# Tuning a helical minibinder against a bacterial L,D-TPase domain

A valine, the middle one of three in a row, sits in a loop of this target with charged and polar side chains nearby. The target is a bacterial L,D-TPase catalytic domain-containing protein, and its designed partner was a 94-residue helical minibinder. All structures and changes in binding described here were computed, and none was measured.

Target sequence: MLWSELYNLVLDKLPGTSLLMDQRPFIYIDTRKQLLHWIDIDQAGNKTYSVSTASNGLGNRIDSCKTPIGIHCIKQKIGAGEPLGMVFSARQATGRVSNKTDNREEDEITSRILWLDGMEQGFNKGGDHDSSSRYIYIHGTSDEKRIGESVSAGCIRMKNTDVIDLFDQVVVNDVVIIQ

Starting binder sequence: SDEIAALGLTTEQLRALIRLLDRIFKILDRIYQALRDGADAVEAQMGDGDDELEFLYNIYELAMKIVYQFIQFVRRLRRQARRQLRAQEEAEAQ

Predicted complex (target, then binder):
């Protein structure tokens, strides 16, 4: 999909956004292909990363274990300056770096957290379908071998180097589109 | 037009400019997050119908818009500097 087509889609859902006027970069997550695109107006800065979204598919309801869809933004960035593989619990760095030498893999939230907020009231924001209160993140994972497969419980998992690279590109309130 | 290309910078100068722009971006990102945190704290208390809190929230929101626009400006300059550096490095490799 062309950048201009994605931009017009966002404008139709959020009239009056400055995204079109400023041509700001944004995140587009293609759950069918399990790809996350960082899209910039000049295209020279465009980046594509493999992701893992929910095995249960797409859905906005609380407790569905599905990846929410629609227009979101970055609510909060957590983990700046932490080493690659730093394990997080309840959005706090634990002080332990994930060990990947074990064949037994327990998924852990690692490296960086981008906490998402829905921007579409009544669809992915508010009530029992509120992405923020569901703790939907883009985050690093201790289970990098399965990136590219739909194996999460709702969050968007990334390889640790990729999420660190993305984290350094984005700011709070940057737009995230999930489809 | 590309403001960075017009400056005629050397590859070393472009690398220095990119490092400076990266530092500025990180500072602005921290400022923006602090403003967002402040705005969120005010919004959480506005259920009391306090006109002073509504005014304070609007000030935070205005400041956030200004800082966010400056972030986009820094992103544009950094983008240009990186593009120019790549072009000059490719030319030097020939």
């Amino acid at each position: 999909m062309l950048w201009s087509e994605l931009y017009n889609l966002v404008l139709d859902k959020l009239p009056g956004t400055s995204l079109l006027m400023d041509q700001r970069p944004f995140i587009y997550i293609d759950t069918r292909k399990q790809l996350l695109h960082w899209i910039d107006i000049d295209q020279a800065g465009n980046k594509t990363y493999s992701v893992s979204t929910a095995s249960n598919g797409l859905g906005n309801r609380i407790d569905s274990c599905k990846t929410p869809i629609g227009i979101h933004c970055i609510k909060q960035k957590i983990g700046a300056g932490e080493p690659l593989g730093m394990v997080f619990s309840a959005r706090q760095a634990t002080g332990r770096v994930s060990n990947k030498t074990d064949n037994r893999e327990e998924d852990e939230i690692t490296s960086r957290i981008l906490w998402l907020d829905g921007m579409e009231q009544g669809f992915n924001k508010g009530g029992d379908h509120d992405s923020s209160s569901r703790y939907i993140y883009i985050h690093g994972t201790s289970d990098e071998k399965r990136i590219g497969e739909s194996v999460s419980a709702g969050c968007i998992r990334m390889k640790n180097t990729d999420v660190i690279d993305l984290f350094d590109q984005v700011v709070v309130n940057d737009v995230v589109i999930i489809q | 037009s590309d403001e960075i290309a017009a400056l005629g910078l050397t590859t070393e100068q472009l690398r220095a400019l990119i490092r400076l722009l990266d530092r500025i971006f990180k500072i602005l990102d921290r400022i923006y997050q602090a403003l967002r945190d402040g705005a969120d704290a005010v919004e959480a208390q506005m259920g009391d119908g306090d006109d002073e809190l509504e005014f304070l929230y609007n000030i935070y929101e205005l400041a956030m818009k200004i800082v966010y626009q400056f972030i986009q400006f820094v992103r544009r300059l950094r983008r240009q500097a990186r593009r120019q550096l790549r072009a000059q490095e490719e030319a030097e490799a020939q």

In the starting model, binder helices 2 and 3 met around that valine, target V171. Each round made one mutation in the template, meaning the best design so far, and compared the variant with it.

## Round 1: D29E

Binder D29, on helix 2, formed a salt bridge with target K77 and rested against V171. Predicted binding was reduced with glutamate, and the template was kept. The variant could not be placed confidently on the target. Since the charge was preserved, the extra methylene may have pushed the carboxylate out of position.

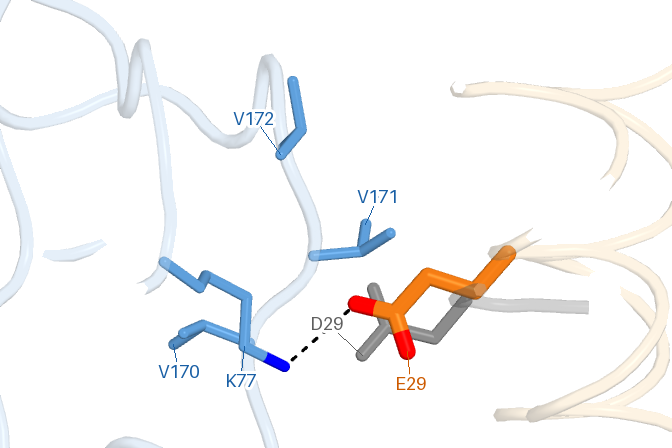
D29E near target K77 and V170–V172, with the old side chain in gray, the new one in orange and target residues in blue. Here and below, any dashes link polar atoms that lie close in one sampled model; some don't hold up in repeat predictions, and the text doesn't count them.

## Round 2: D29W

The same aspartate, with its contacts to target K77 and V171, was changed to tryptophan. A large predicted loss ruled it out, and no reliable pose emerged. An indole cannot form the salt bridge and was probably too bulky here.

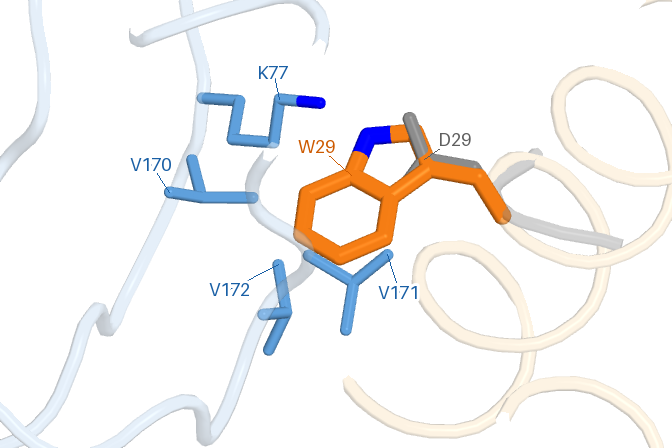
D29W overlaid on the template's pose, beside target K77 and V170–V172.

## Round 3: D37Q

Binder D37, further along helix 2, had no persistent contact with the target. The glutamine variant was superior by the score and became the template.

Q37 only grazed target Q76. Elsewhere, binder D29 gained packing against K77, while helix 3 lost some contacts, including the salt bridge from binder R83 to target D42. A longer, neutral side chain may suit this edge, though the contacts explain the gain poorly.

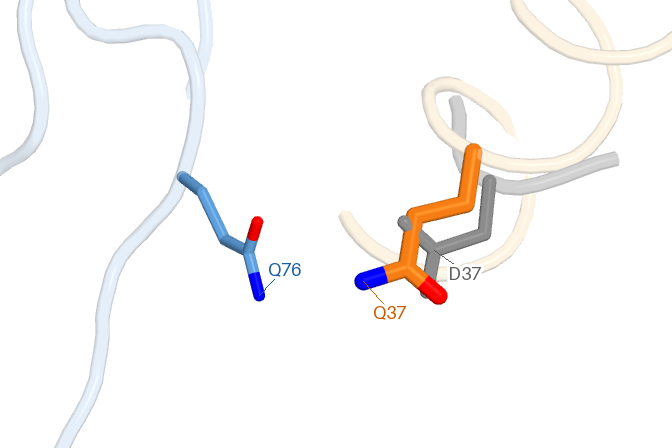
D37Q next to target Q76.

## Round 4: F25N

Binder F25, on helix 2, lay against target Q169 and V171. With asparagine, predicted binding was sharply reduced, so F25 stayed.

N25 made no lasting target contact, and binder R36 lost its hold on V172 and N173, although helix 3 gained some packing. A small polar amide is probably a poor neighbor for the valine's nonpolar surface.

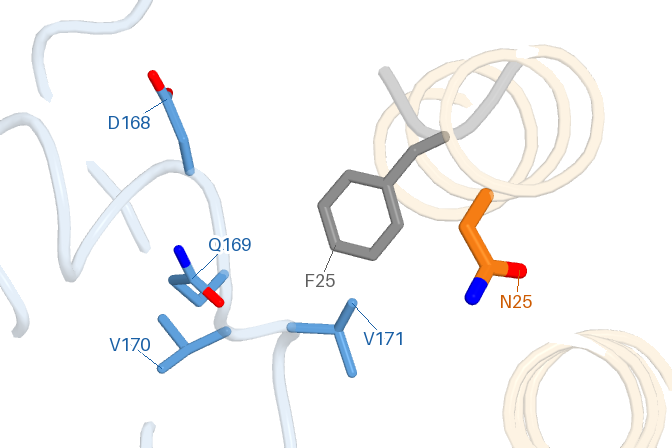
F25N beside target Q169 and V171.

## Round 5: Q37N

Binder Q37, which brushed target Q76, was shortened to asparagine. The variant was inferior by the score and was dropped.

N37 no longer reached the target consistently, and binder R36 lost its packing on V172, though the R83 salt bridge returned. Both side chains are neutral amides, so glutamine's advantage may lie in its reach or its greater helix propensity.

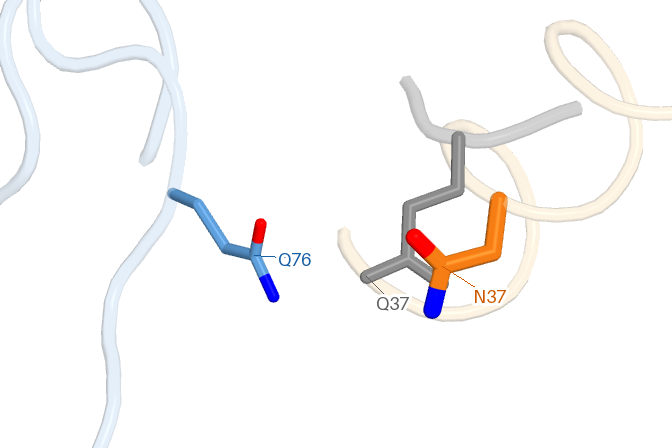
Q37N next to target Q76.

## Round 6: R82Y

Binder R82, on helix 3, made only glancing contact with target Q169. Tyrosine brought a large predicted loss, leaving the template as it was. The resulting pose was uncertain. So faint a contact does not explain the loss, although positive charge may help near this acidic surface.

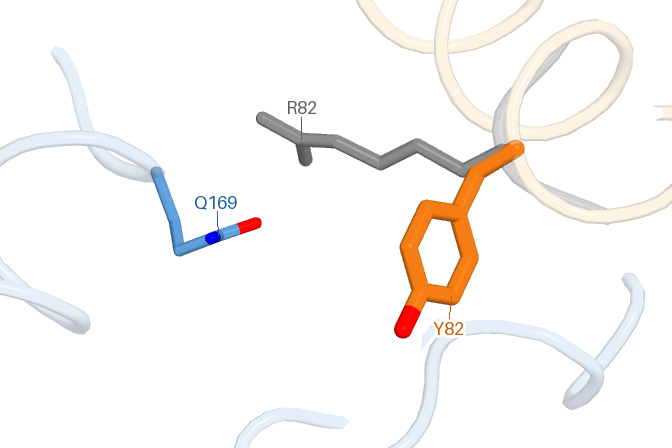
R82Y overlaid on the template's pose, near target Q169.

## Round 7: D29R

Binder D29 now packed against both target K77 and V171, with its salt bridge to K77 intact. Arginine proved far inferior by the score and was discarded. No dependable pose was found, plausibly because a long, positive side chain would crowd and repel the lysine.

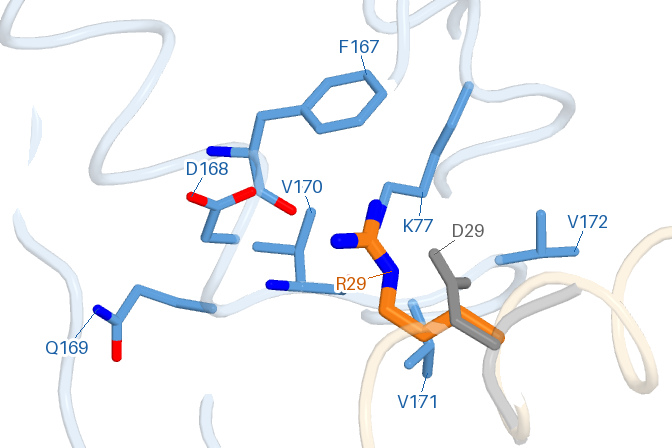
D29R overlaid on the template's pose, near target K77 and F167–V172.

## Round 8: D29E

Glutamate was tried again in place of binder D29, still paired with target K77 and touching V171, this time with Q37 present. Predicted binding was greatly reduced, and D29 remained. Once more the variant lacked a trustworthy pose, suggesting that negative charge has to come with the proper length.

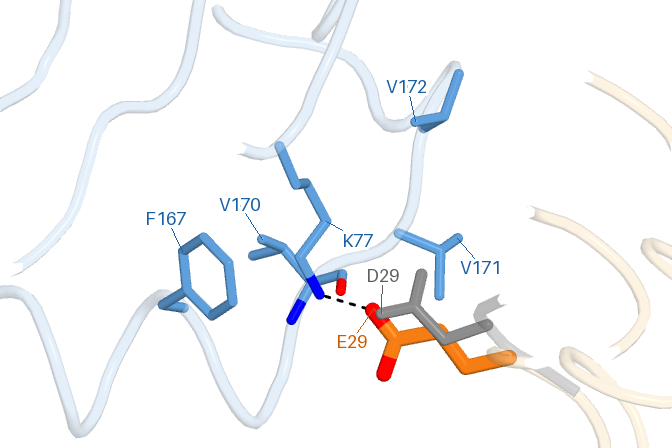
D29E near target K77, F167 and V170–V172.

## Round 9: F25I

Binder F25, resting on target Q169 and V171, was changed to isoleucine. The result was a large predicted gain, and I25 joined Q37 in the template.

I25 itself only skimmed V171, but its neighbors shifted. Binder D29 gained a hydrogen bond to the V172 backbone, and Y32 and Y68 packed on N173, while helix 2 gave up some packing on K77 and V172. A smaller side chain that, unlike asparagine, stayed hydrophobic may have let the helix settle better against the loop.

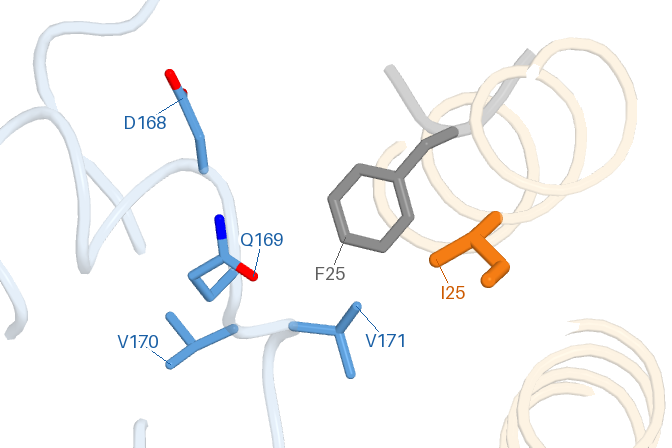
F25I beside target Q169 and V171.

## Round 10: Q72N

Binder Q72, on helix 3, leaned on target R24. Predicted binding was essentially unchanged with asparagine, and the template kept Q72. N72 also packed on R24, so this contact apparently tolerated either amide length.

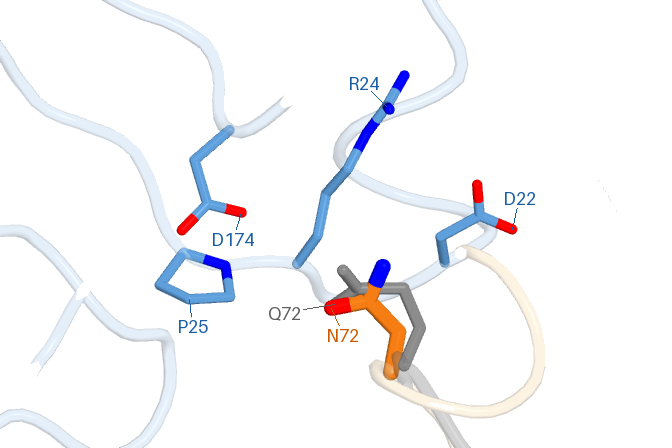
Q72N near target D22, R24, P25 and D174.

## Round 11: Y68K

Binder Y68, on helix 3, packed against target R24, V171 and N173 and hydrogen-bonded to D174. Lysine was far inferior by the score and was not adopted. Its complex could not be modelled with confidence. Although lysine might pair with D174, it lacks the ring's broad surface and would probably bring positive charge close to R24.

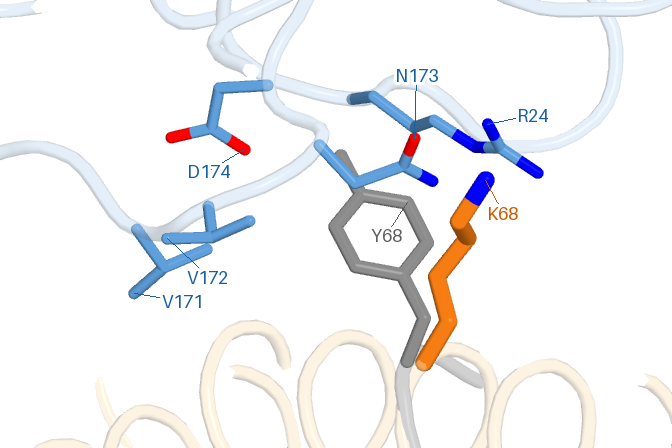
Y68K overlaid on the template's pose, among target R24 and V171–D174.

## Round 12: R79L

Binder R79, on helix 3, formed a salt bridge with target D40, hydrogen-bonded to the Q23 backbone and packed on I41 and D42. A large predicted loss followed the change to leucine, so arginine stayed.

L79 retained only the packing on D42. This acidic loop seems to call for a long, positive hydrogen-bond donor.

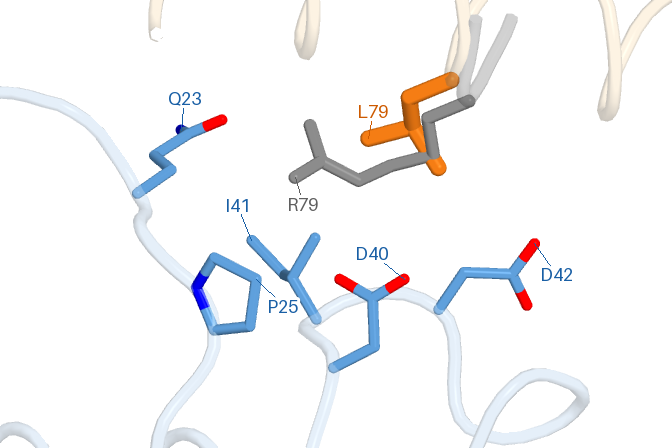
R79L near target Q23, P25 and D40–D42.

## Round 13: D29N

Binder D29 now combined its salt bridge to target K77 and packing on V171 with a hydrogen bond to the V172 backbone. Asparagine strongly reduced predicted binding and was set aside.

The pose was again unreliable. Asparagine keeps aspartate's size without its charge, whereas glutamate kept the charge without the size, so the position appears to need both.

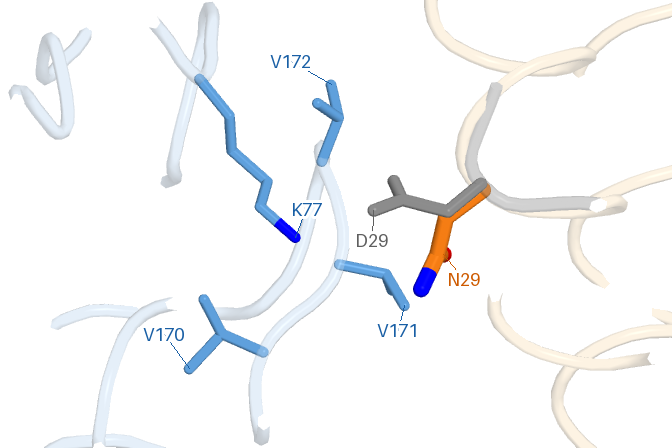
D29N overlaid on the template's pose, beside target K77 and V170–V172.

## Round 14: Q33P

Binder Q33, within helix 2, lay against target V172. The proline variant was far inferior by the score and went no further. It had no well-defined pose. Proline lacks the backbone NH needed for helical hydrogen bonding and likely distorted the helix that carries D29.

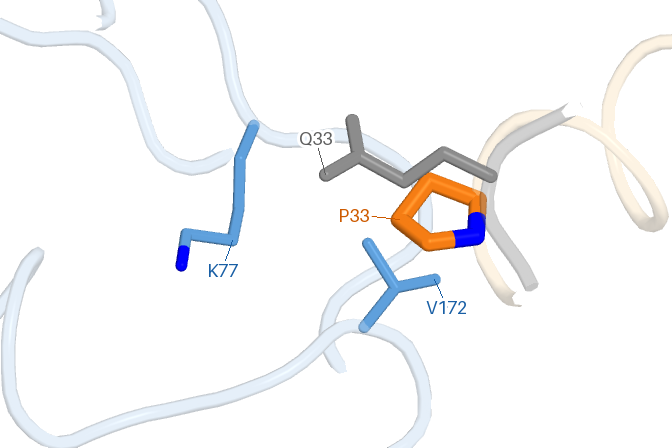
Q33P overlaid on the template's pose, near target K77 and V172.

## Round 15: Y32L

Binder Y32, on helix 2, packed against target V172 and N173. Predicted binding was improved with leucine, which was carried forward.

L32 touched only V172. Binder R36, a helical turn away, regained its packing on V172 and hydrogen bond to N173, and Y68 added packing on D174. Leucine probably preserved the nonpolar contact while making room for the arginine.

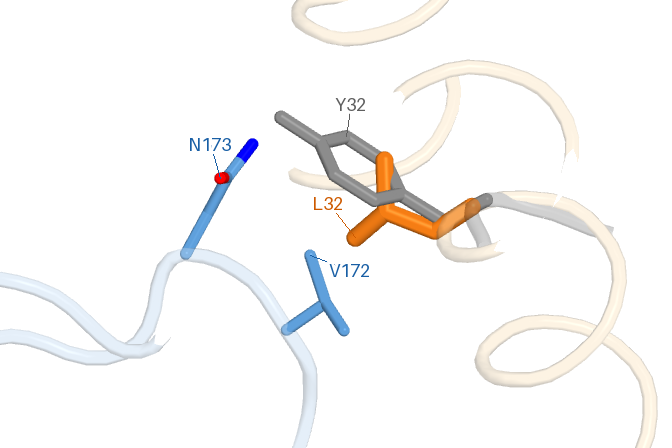
Y32L beside target V172 and N173.

## Round 16: F73I

Binder F73, on helix 3, had no regular contact with the target. Isoleucine left predicted binding about the same, and F73 was retained. I73 did not engage the target either, consistent with a conservative swap outside the contact surface.

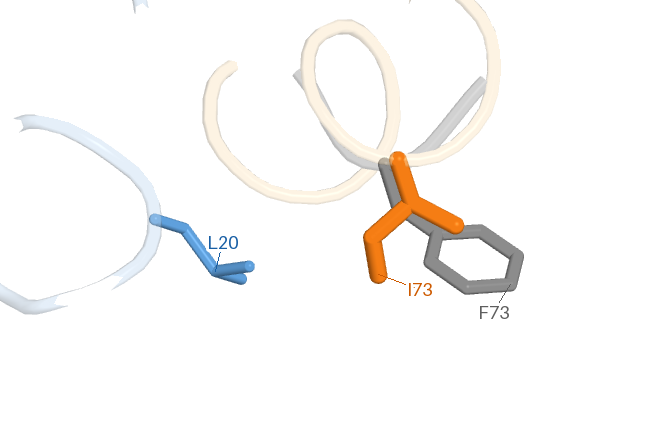
F73I with target L20.

## What the target wants from a binder

The best design carried F25I, Y32L and D37Q, and was far superior to the start by the score, with a confidently predicted interface.

Final binder sequence: SDEIAALGLTTEQLRALIRLLDRIIKILDRILQALRQGADAVEAQMGDGDDELEFLYNIYELAMKIVYQFIQFVRRLRRQARRQLRAQEEAEAQ

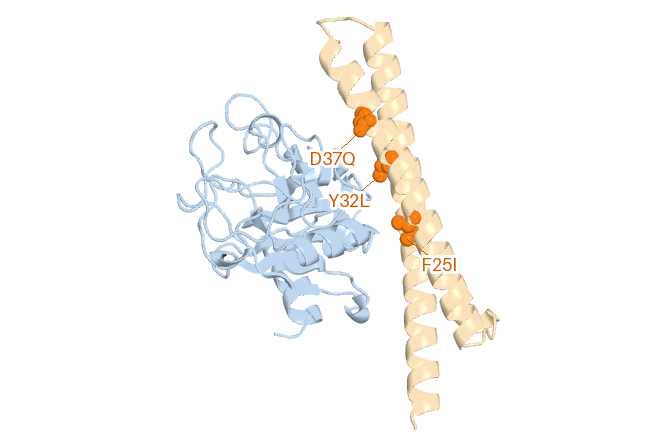
The final complex, with the target in pale blue, the binder in pale orange and side chains that differ from the start as orange spheres.

The predictions favor a short, negative side chain at binder position 29, where aspartate paired with target K77 and met the valine loop. They also favor tyrosine at 68, spanning target R24, V171, N173 and D174, and arginine at 79, facing the acidic D40–D42 loop.

Other binder residues supported the modelled interface but were never mutated. I71 packed on target V171, while R36, R75 and R86 formed salt bridges with target D117, D174 and D42, respectively.

Around these anchors, the predictions favor medium-sized aliphatic residues over aromatic ones: isoleucine at 25 and leucine at 32. Glutamine was preferred at 37, and positions 72 and 73 tolerated conservative swaps. The computed results argue against changing the length or charge of D29, or placing asparagine at 25, proline at 33, lysine at 68, leucine at 79 or tyrosine at 82. A residue's own contacts were an incomplete guide, since the largest predicted gain came from a side chain that hardly met the target.